A lysine near the end of a helix stands out on this patch of bacterial 6-carboxy-5,6,7,8-tetrahydropterin synthase. The starting nanobody surrounds it with hydrogen bonds, salt bridges and an aromatic ring.

Target sequence: MILVRKYSFQAARKLTKIAPDHICANLHGHTFHITIRIEGPINKKNDFVMDFYDIDKIFNKSVFNLLDHKYLNDIKGLESPTTENLAKWIWNKLVKKLPILKEVNVFENDVYGCVYKGD

Starting nanobody: EVQLVESGGGLVQPGGSLRLSCTTSTSVSSLLAVGWYRQAPGKQRELVASINFIGLPYYADSMKGRFTISRDNARNTVFLEMNNLTTEDTAVYYCNADLSSSSGTLNEYWGQGTQVTVSS

A model of the two together, with the target as the first chain:
Amino acid sequence: MILVRKYSFQAARKLTKIAPDHICANLHGHTFHITIRIEGPINKKNDFVMDFYDIDKIFNKSVFNLLDHKYLNDIKGLESPTTENLAKWIWNKLVKKLPILKEVNVFENDVYGCVYKGD
Amino acid sequence: EVQLVESGGGLVQPGGSLRLSCTTSTSVSSLLAVGWYRQAPGKQRELVASINFIGLPYYADSMKGRFTISRDNARNTVFLEMNNLTTEDTAVYYCNADLSSSSGTLNEYWGQGTQVTVSS
Repeated sequence: MILVRKYSFQAARKLTKIAPDHICANLHGHTFHITIRIEGPINKKNDFVMDFYDIDKIFNKSVFNLLDHKYLNDIKGLESPTTENLAKWIWNKLVKKLPILKEVNVFENDVYGCVYKGD
Repeated sequence: EVQLVESGGGLVQPGGSLRLSCTTSTSVSSLLAVGWYRQAPGKQRELVASINFIGLPYYADSMKGRFTISRDNARNTVFLEMNNLTTEDTAVYYCNADLSSSSGTLNEYWGQGTQVTVSS
């Protein structure tokens, strides 16, 4: 069974490894849309794969509270805050606390996104 | 402030077993995760295993099948059972815990480490 949980947060960033006249080299704000997928058997005790309250506790304390209304470039590991690096950073913050994590999606709008499944 | 105290390290022959313990100064169930890292001489510290606040274990791929993590909430203790040890498992093993602060910072806490030596 696959559970899907969506989150969003707002943060500012600038991309530091691109041409200085590129629009993303300037400070800009985004709403970042995060989807996580977890996969496991239904637990016979409570008929859940995992309680969404427990999933939200892990995500909020490990990711949301660190990123929301922040300047991403000041966060350790996000000095170059591309969508790809953000997806990896989120995965690394979650995987040891959420061992059934299978996928992290990061979308900056309805059109562009990144899907990371671990390496 | 969370204090972590490791024990159970020592010298063991190849193929042997050890059980490491990490005692925490706060309730284990109030920590997001408690786990074990190791560092061999000249190498970077690497995750071995962790267990989260609801009792779900995580294992690094290289550790699956040989190592088992568990917890005893009554004793505020996390255990690492290590079986079929090889000389490549020789390292200092560190307990690690994650706790989110009310300020939105994720705090990590580390123990002093315990030496595991696998040698014939």

Numbered sequentially along each chain, rather than by an antibody scheme, that residue is target Lys96. The binder's CDR2 reaches past it toward target Pro99 and Met50, while CDR3 lies by target Lys61 and Leu66. All structures and binding effects here are computed, not measured. Each step edits the binder, starting from the running best.

## Step 1: CDR3

The Ser100Gly/Ser102Glu variant's affinity is estimated to be far higher than the starting design's. Binder position 102, previously without a steady contact, now forms a salt bridge with target Lys61, while Gly100 only grazes that lysine. Between them, Ser101 gains backbone hydrogen bonds to target Lys61 and Asn65 and rests against Leu66, perhaps because glycine lets the loop resettle. Some contacts with target Lys96 and Lys97 are lost. Both edits carry forward.

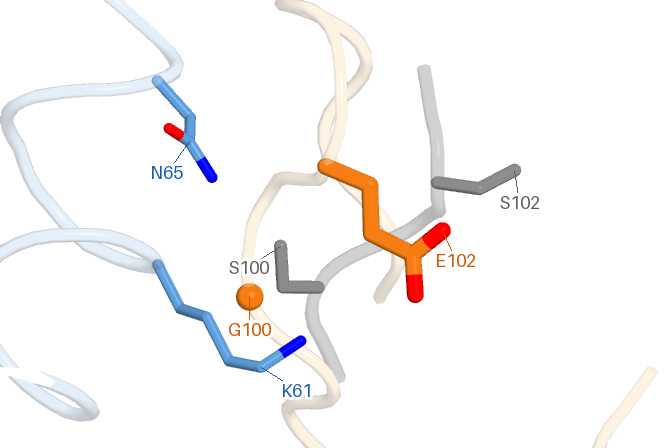
Ser100Gly/Ser102Glu, with old side chains in gray, new ones in orange, and target Lys61 and Asn65 in blue. Throughout, dashed lines are the polar contacts of just the one model drawn; the text goes by what most predictions agree on, which may be fewer bonds.

## Step 2: Hydrophobic swaps

Here's the takeaway for Leu32Val/Ile54Trp: predicted binding deteriorates sharply. Binder Leu32 normally sits against target Ile58, Lys61 and Lys97, and binder Ile54 against target Met50 and Asp54. Shortening one and enlarging the other may spoil the fit, but the variant cannot be placed reliably.

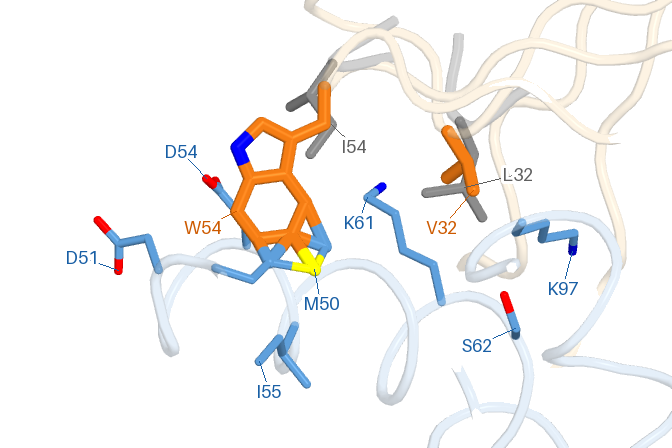
Leu32Val/Ile54Trp near target Met50, Asp54, Lys61 and Lys97.

## Step 3: Two hydroxyls

Given Asp98Ser/Gly104Thr, expected binding is greatly diminished, with no dependable pose. Serine cannot reproduce binder Asp98's salt bridge with target Lys97, and threonine may resist the shape that lets binder Gly104 hydrogen-bond with the backbone of target Asn65.

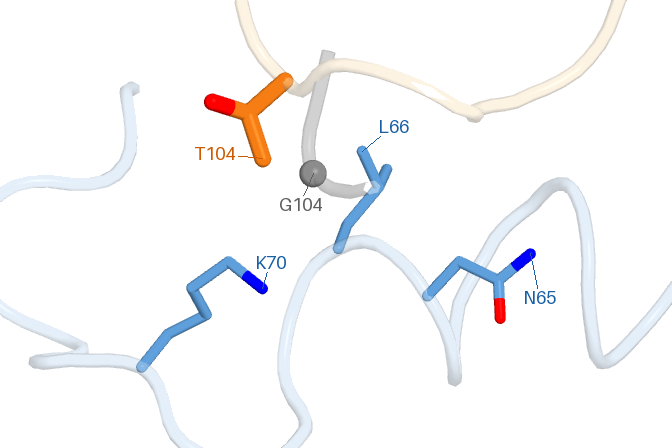
Gly104Thr beside target Asn65, Leu66 and Lys70.

## Step 4: Two leucines

The Leu56Ser/Leu106Phe variant's estimated affinity is close to that of the running best. In CDR2, serine still meets target Pro99. In CDR3, phenylalanine turns a glancing contact with target Leu66 into fuller packing. The edits may be neutral or may cancel, and neither is kept.

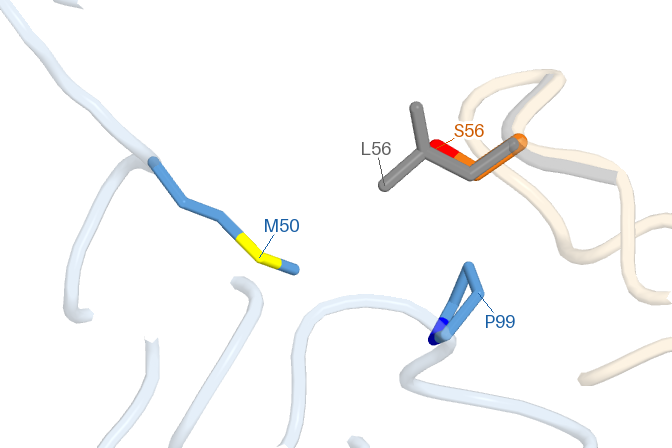
Leu56Ser with target Met50 and Pro99.

## Step 5: CDR2 and CDR3

For Phe53Ile/Ser101Glu, the takeaway is a large drop in predicted binding. Isoleucine keeps the ring's contacts with target Lys57 and Ile58 but misses Asp54. Binder Glu101 keeps the backbone hydrogen bond to target Lys61 but loses the one to Asn65. Either loss could matter.

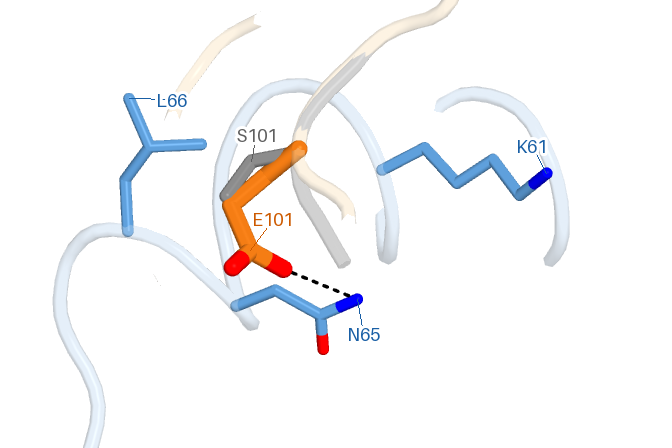
Ser101Glu alongside target Lys61, Asn65 and Leu66.

## Step 6: Charges in CDR2

Given Ser50Arg/Pro57Glu, binding is expected to be much weaker, and the complex is uncertain. Binder Ser50 normally hydrogen-bonds to the backbone of target Lys96, where arginine may lack room. Binder Pro57 only brushes target Pro99, though it may help shape the loop.

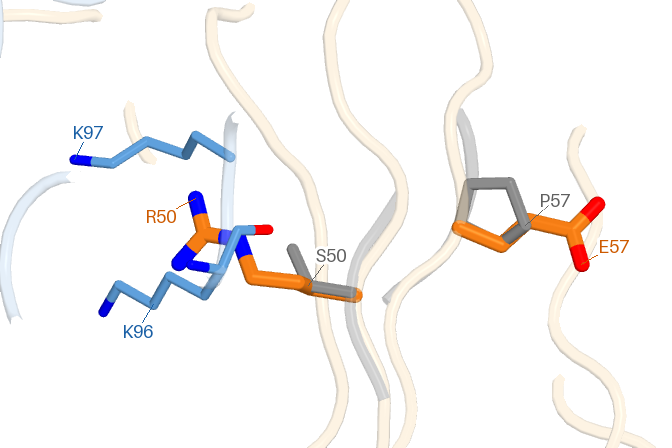
Ser50Arg/Pro57Glu laid onto the earlier pose, with target Lys96 and Lys97.

## Step 7: Back to CDR3

The Asp98Tyr/Ser101Glu variant's affinity is estimated to be far below that of the running best. Tyrosine removes the charge that pairs with target Lys97, and glutamate may again disturb the backbone bond to target Asn65. Without a trustworthy pose, the explanation stays tentative.

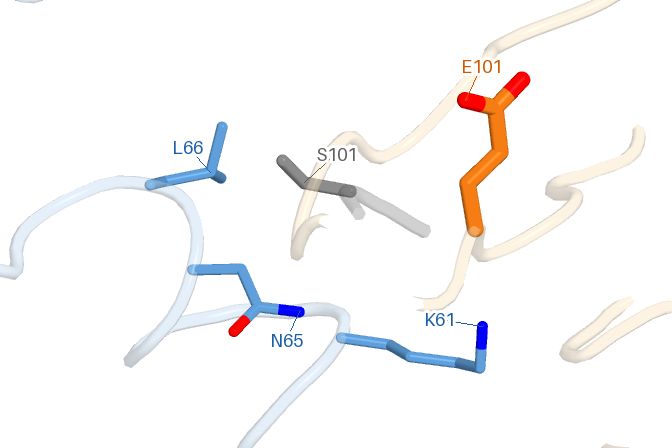
Ser101Glu laid onto the earlier pose, with target Lys61, Asn65 and Leu66.

## Step 8: CDR1 and CDR3

Here's the takeaway for Ala33Leu/Leu106Glu: predicted binding improves. Alanine reaches only target Lys97, whereas leucine also covers Lys96, plausibly using the lysines' long hydrocarbon stems. Binder Glu106 sits more fully against target Leu66 and adds a salt bridge to Lys93. Binder Ser50 loses its hydrogen bond. Both edits join the running best.

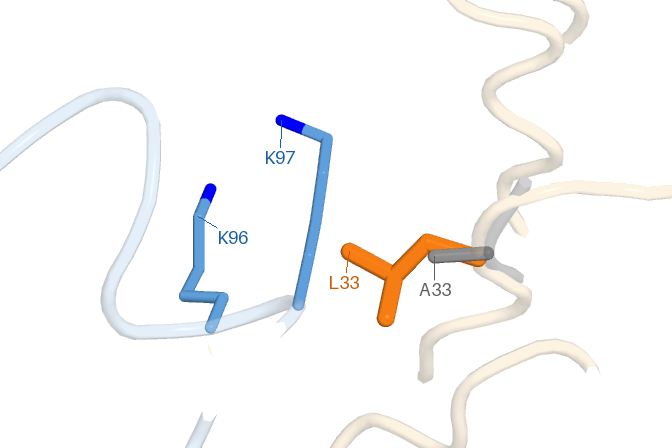
Ala33Leu next to target Lys96 and Lys97.

## Step 9: Smaller polar side chains

Given Tyr58Gln/Leu99Ser, expected binding falls steeply. In CDR2, Tyr58 lies across target Val95, Lys96 and Pro99, which glutamine merely skims. In CDR3, position 99 hardly meets target Lys61 either way, so the missing ring is the likelier cause.

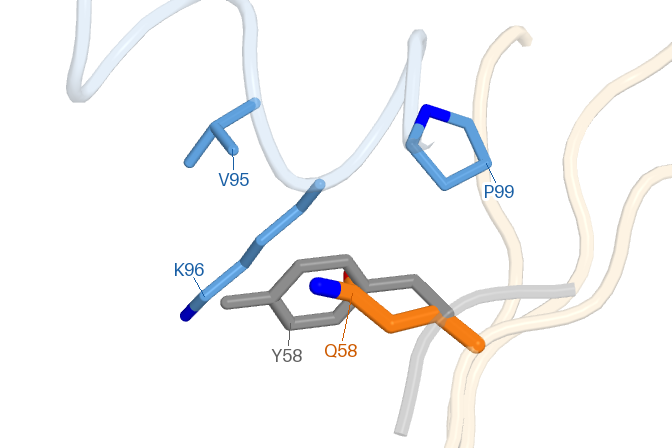
Tyr58Gln with target Val95, Lys96 and Pro99.

## Step 10: Two serines

The Ser50Arg/Ser101Thr variant's estimated affinity is far lower than that of the running best, and its placement is unreliable. Arginine may crowd target Lys96, which binder Ser50 now only grazes. Branched threonine could strain CDR3's backbone bonds to target Lys61 and Asn65.

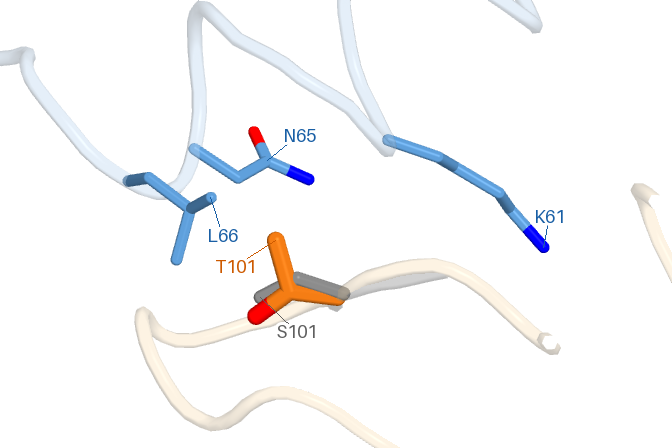
Ser101Thr near target Lys61, Asn65 and Leu66.

## Step 11: CDR1 and CDR2

For Leu33Tyr/Tyr58Glu, the takeaway is much poorer predicted binding. Binder Tyr33 preserves leucine's contacts with target Lys96 and Lys97, but binder Glu58 loses target Val95 and Lys96, retaining only Pro99. Even beside lysines, an acid seems a poor substitute for a broad ring.

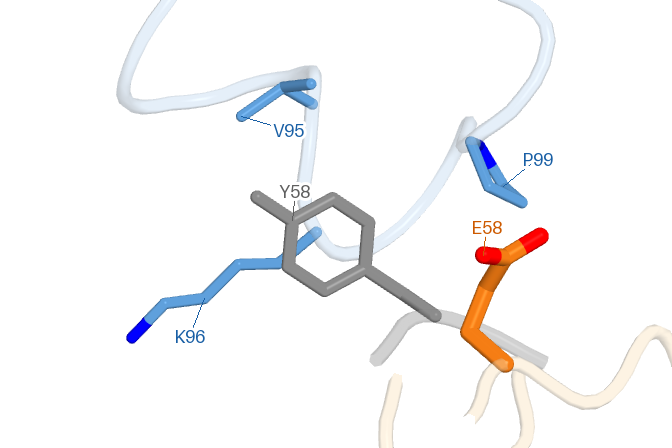
Tyr58Glu beside target Val95, Lys96 and Pro99.

## Step 12: Larger side chains in CDR2

Given Ser50Tyr/Asn52Gln, modelled binding is greatly diminished. Tyrosine makes fuller contact with target Lys96, while the longer glutamine moves binder Asn52's hydrogen bond from the backbone of target Lys97 to that of Lys96. Framework residues Tyr37 and Leu47 lose their hold on target Lys96, suggesting that the new contacts displace useful ones.

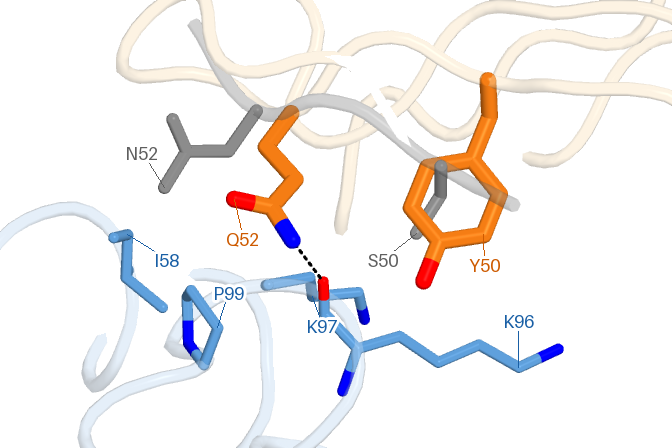
Ser50Tyr/Asn52Gln among target Ile58, Lys96, Lys97 and Pro99.

## Step 13: Aspartate and valine

The Ser50Asp/Leu56Val variant's affinity is estimated to be far lower than that of the running best. Aspartate might be awkward to bury near the backbone of target Lys96, and valine offers less reach toward target Pro99. No convincing complex emerges, so contacts cannot settle the cause.

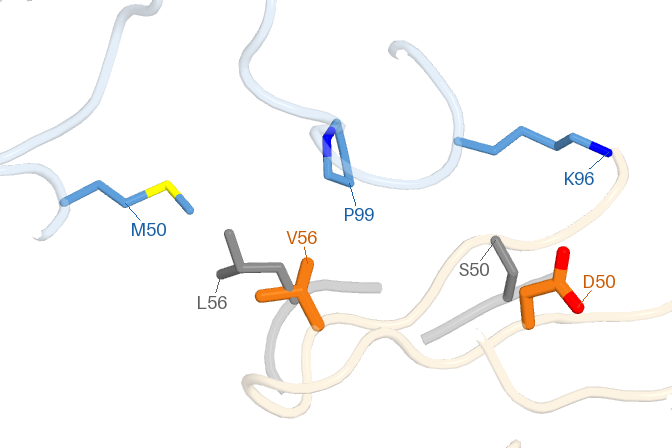
Ser50Asp/Leu56Val with target Met50, Lys96 and Pro99.

## Step 14: Alanine and methionine

Here's the takeaway for Ser50Ala/Leu56Met: computed binding improves. Flexible methionine keeps leucine's contact with target Pro99 and extends to target Met50 and Ile100, a plausible match for this hydrophobic patch. Alanine gives up serine's faint contact with target Lys96, and binder Gly104 regains a backbone hydrogen bond with target Asn65. Both edits are kept.

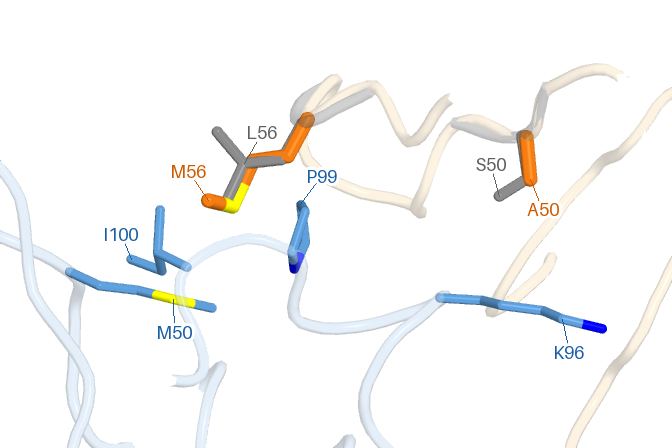
Ser50Ala/Leu56Met with target Met50, Lys96, Pro99 and Ile100.

## Step 15: Leucine in two loops

Given Phe53Leu/Asp98Leu, expected binding is far weaker. Binder Leu53 loses target Asp54 and Lys57, resting on Ile58 and Lys61, and binder Leu98 cannot form the salt bridge with target Lys97. The whole pose shifts, and binder Tyr37 loses its hydrogen bond to target Lys96.

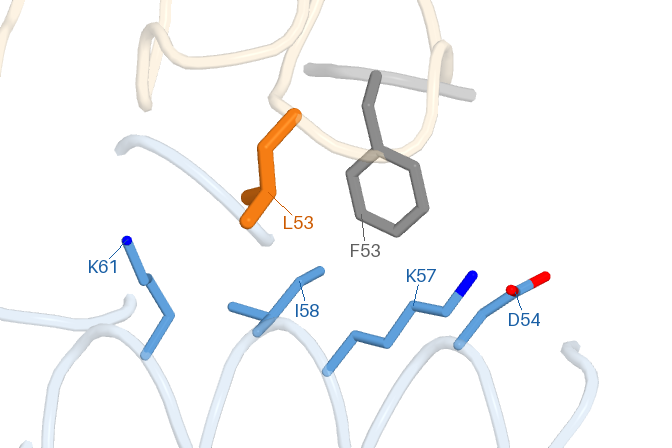
Phe53Leu near target Asp54, Lys57, Ile58 and Lys61.

## Step 16: Threonine and leucine

The Asn52Thr/Glu106Leu variant's estimated affinity is far below that of the running best, with no clear pose. Leucine forfeits the salt bridge to target Lys93, and threonine may not reach the backbone of target Lys97. Earlier designs dock with Leu106, which casts suspicion on Asn52Thr without isolating it.

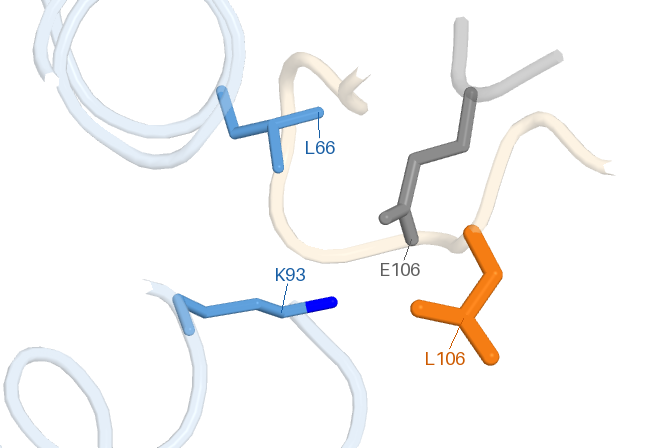
Glu106Leu laid onto the earlier pose, with target Leu66 and Lys93.

## What this target wants

The overall best comes from step 14. It carries Ala33Leu/Ser50Ala/Leu56Met/Ser100Gly/Ser102Glu/Leu106Glu and is predicted to bind far better than the start, with a confidently modelled interface.

Final nanobody: EVQLVESGGGLVQPGGSLRLSCTTSTSVSSLLLVGWYRQAPGKQRELVAAINFIGMPYYADSMKGRFTISRDNARNTVFLEMNNLTTEDTAVYYCNADLGSESGTENEYWGQGTQVTVSS

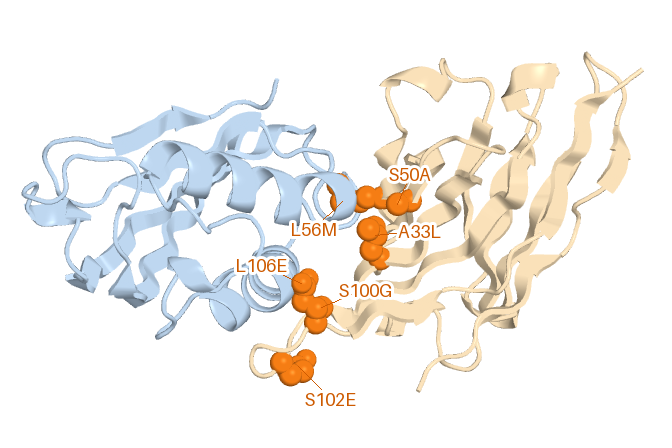
The final complex, with the target in pale blue, the binder in pale orange and the changed side chains as orange spheres.

The predictions favor acids placed to meet the lysines: binder Asp98, Glu102 and Glu106 pair with target Lys97, Lys61 and Lys93, respectively. They also favor broad packing, from aromatic Phe53 and Tyr58 and nonpolar Leu32, Leu33, Ile54 and Met56 on the binder. Its Tyr37 and Leu47 hold target Lys96, its Asn52 hydrogen-bonds to the backbone of target Lys97, and a CDR3 with Gly100, Ser101 and Gly104 lays its backbone along target Lys61 and Asn65.

The predictions disfavor bulk or charge at binder position 50, losing the ring at 53 or 58, and replacing Asn52, Asp98 or Ser101. Because the edits come in pairs, each preference for a single position remains an inference.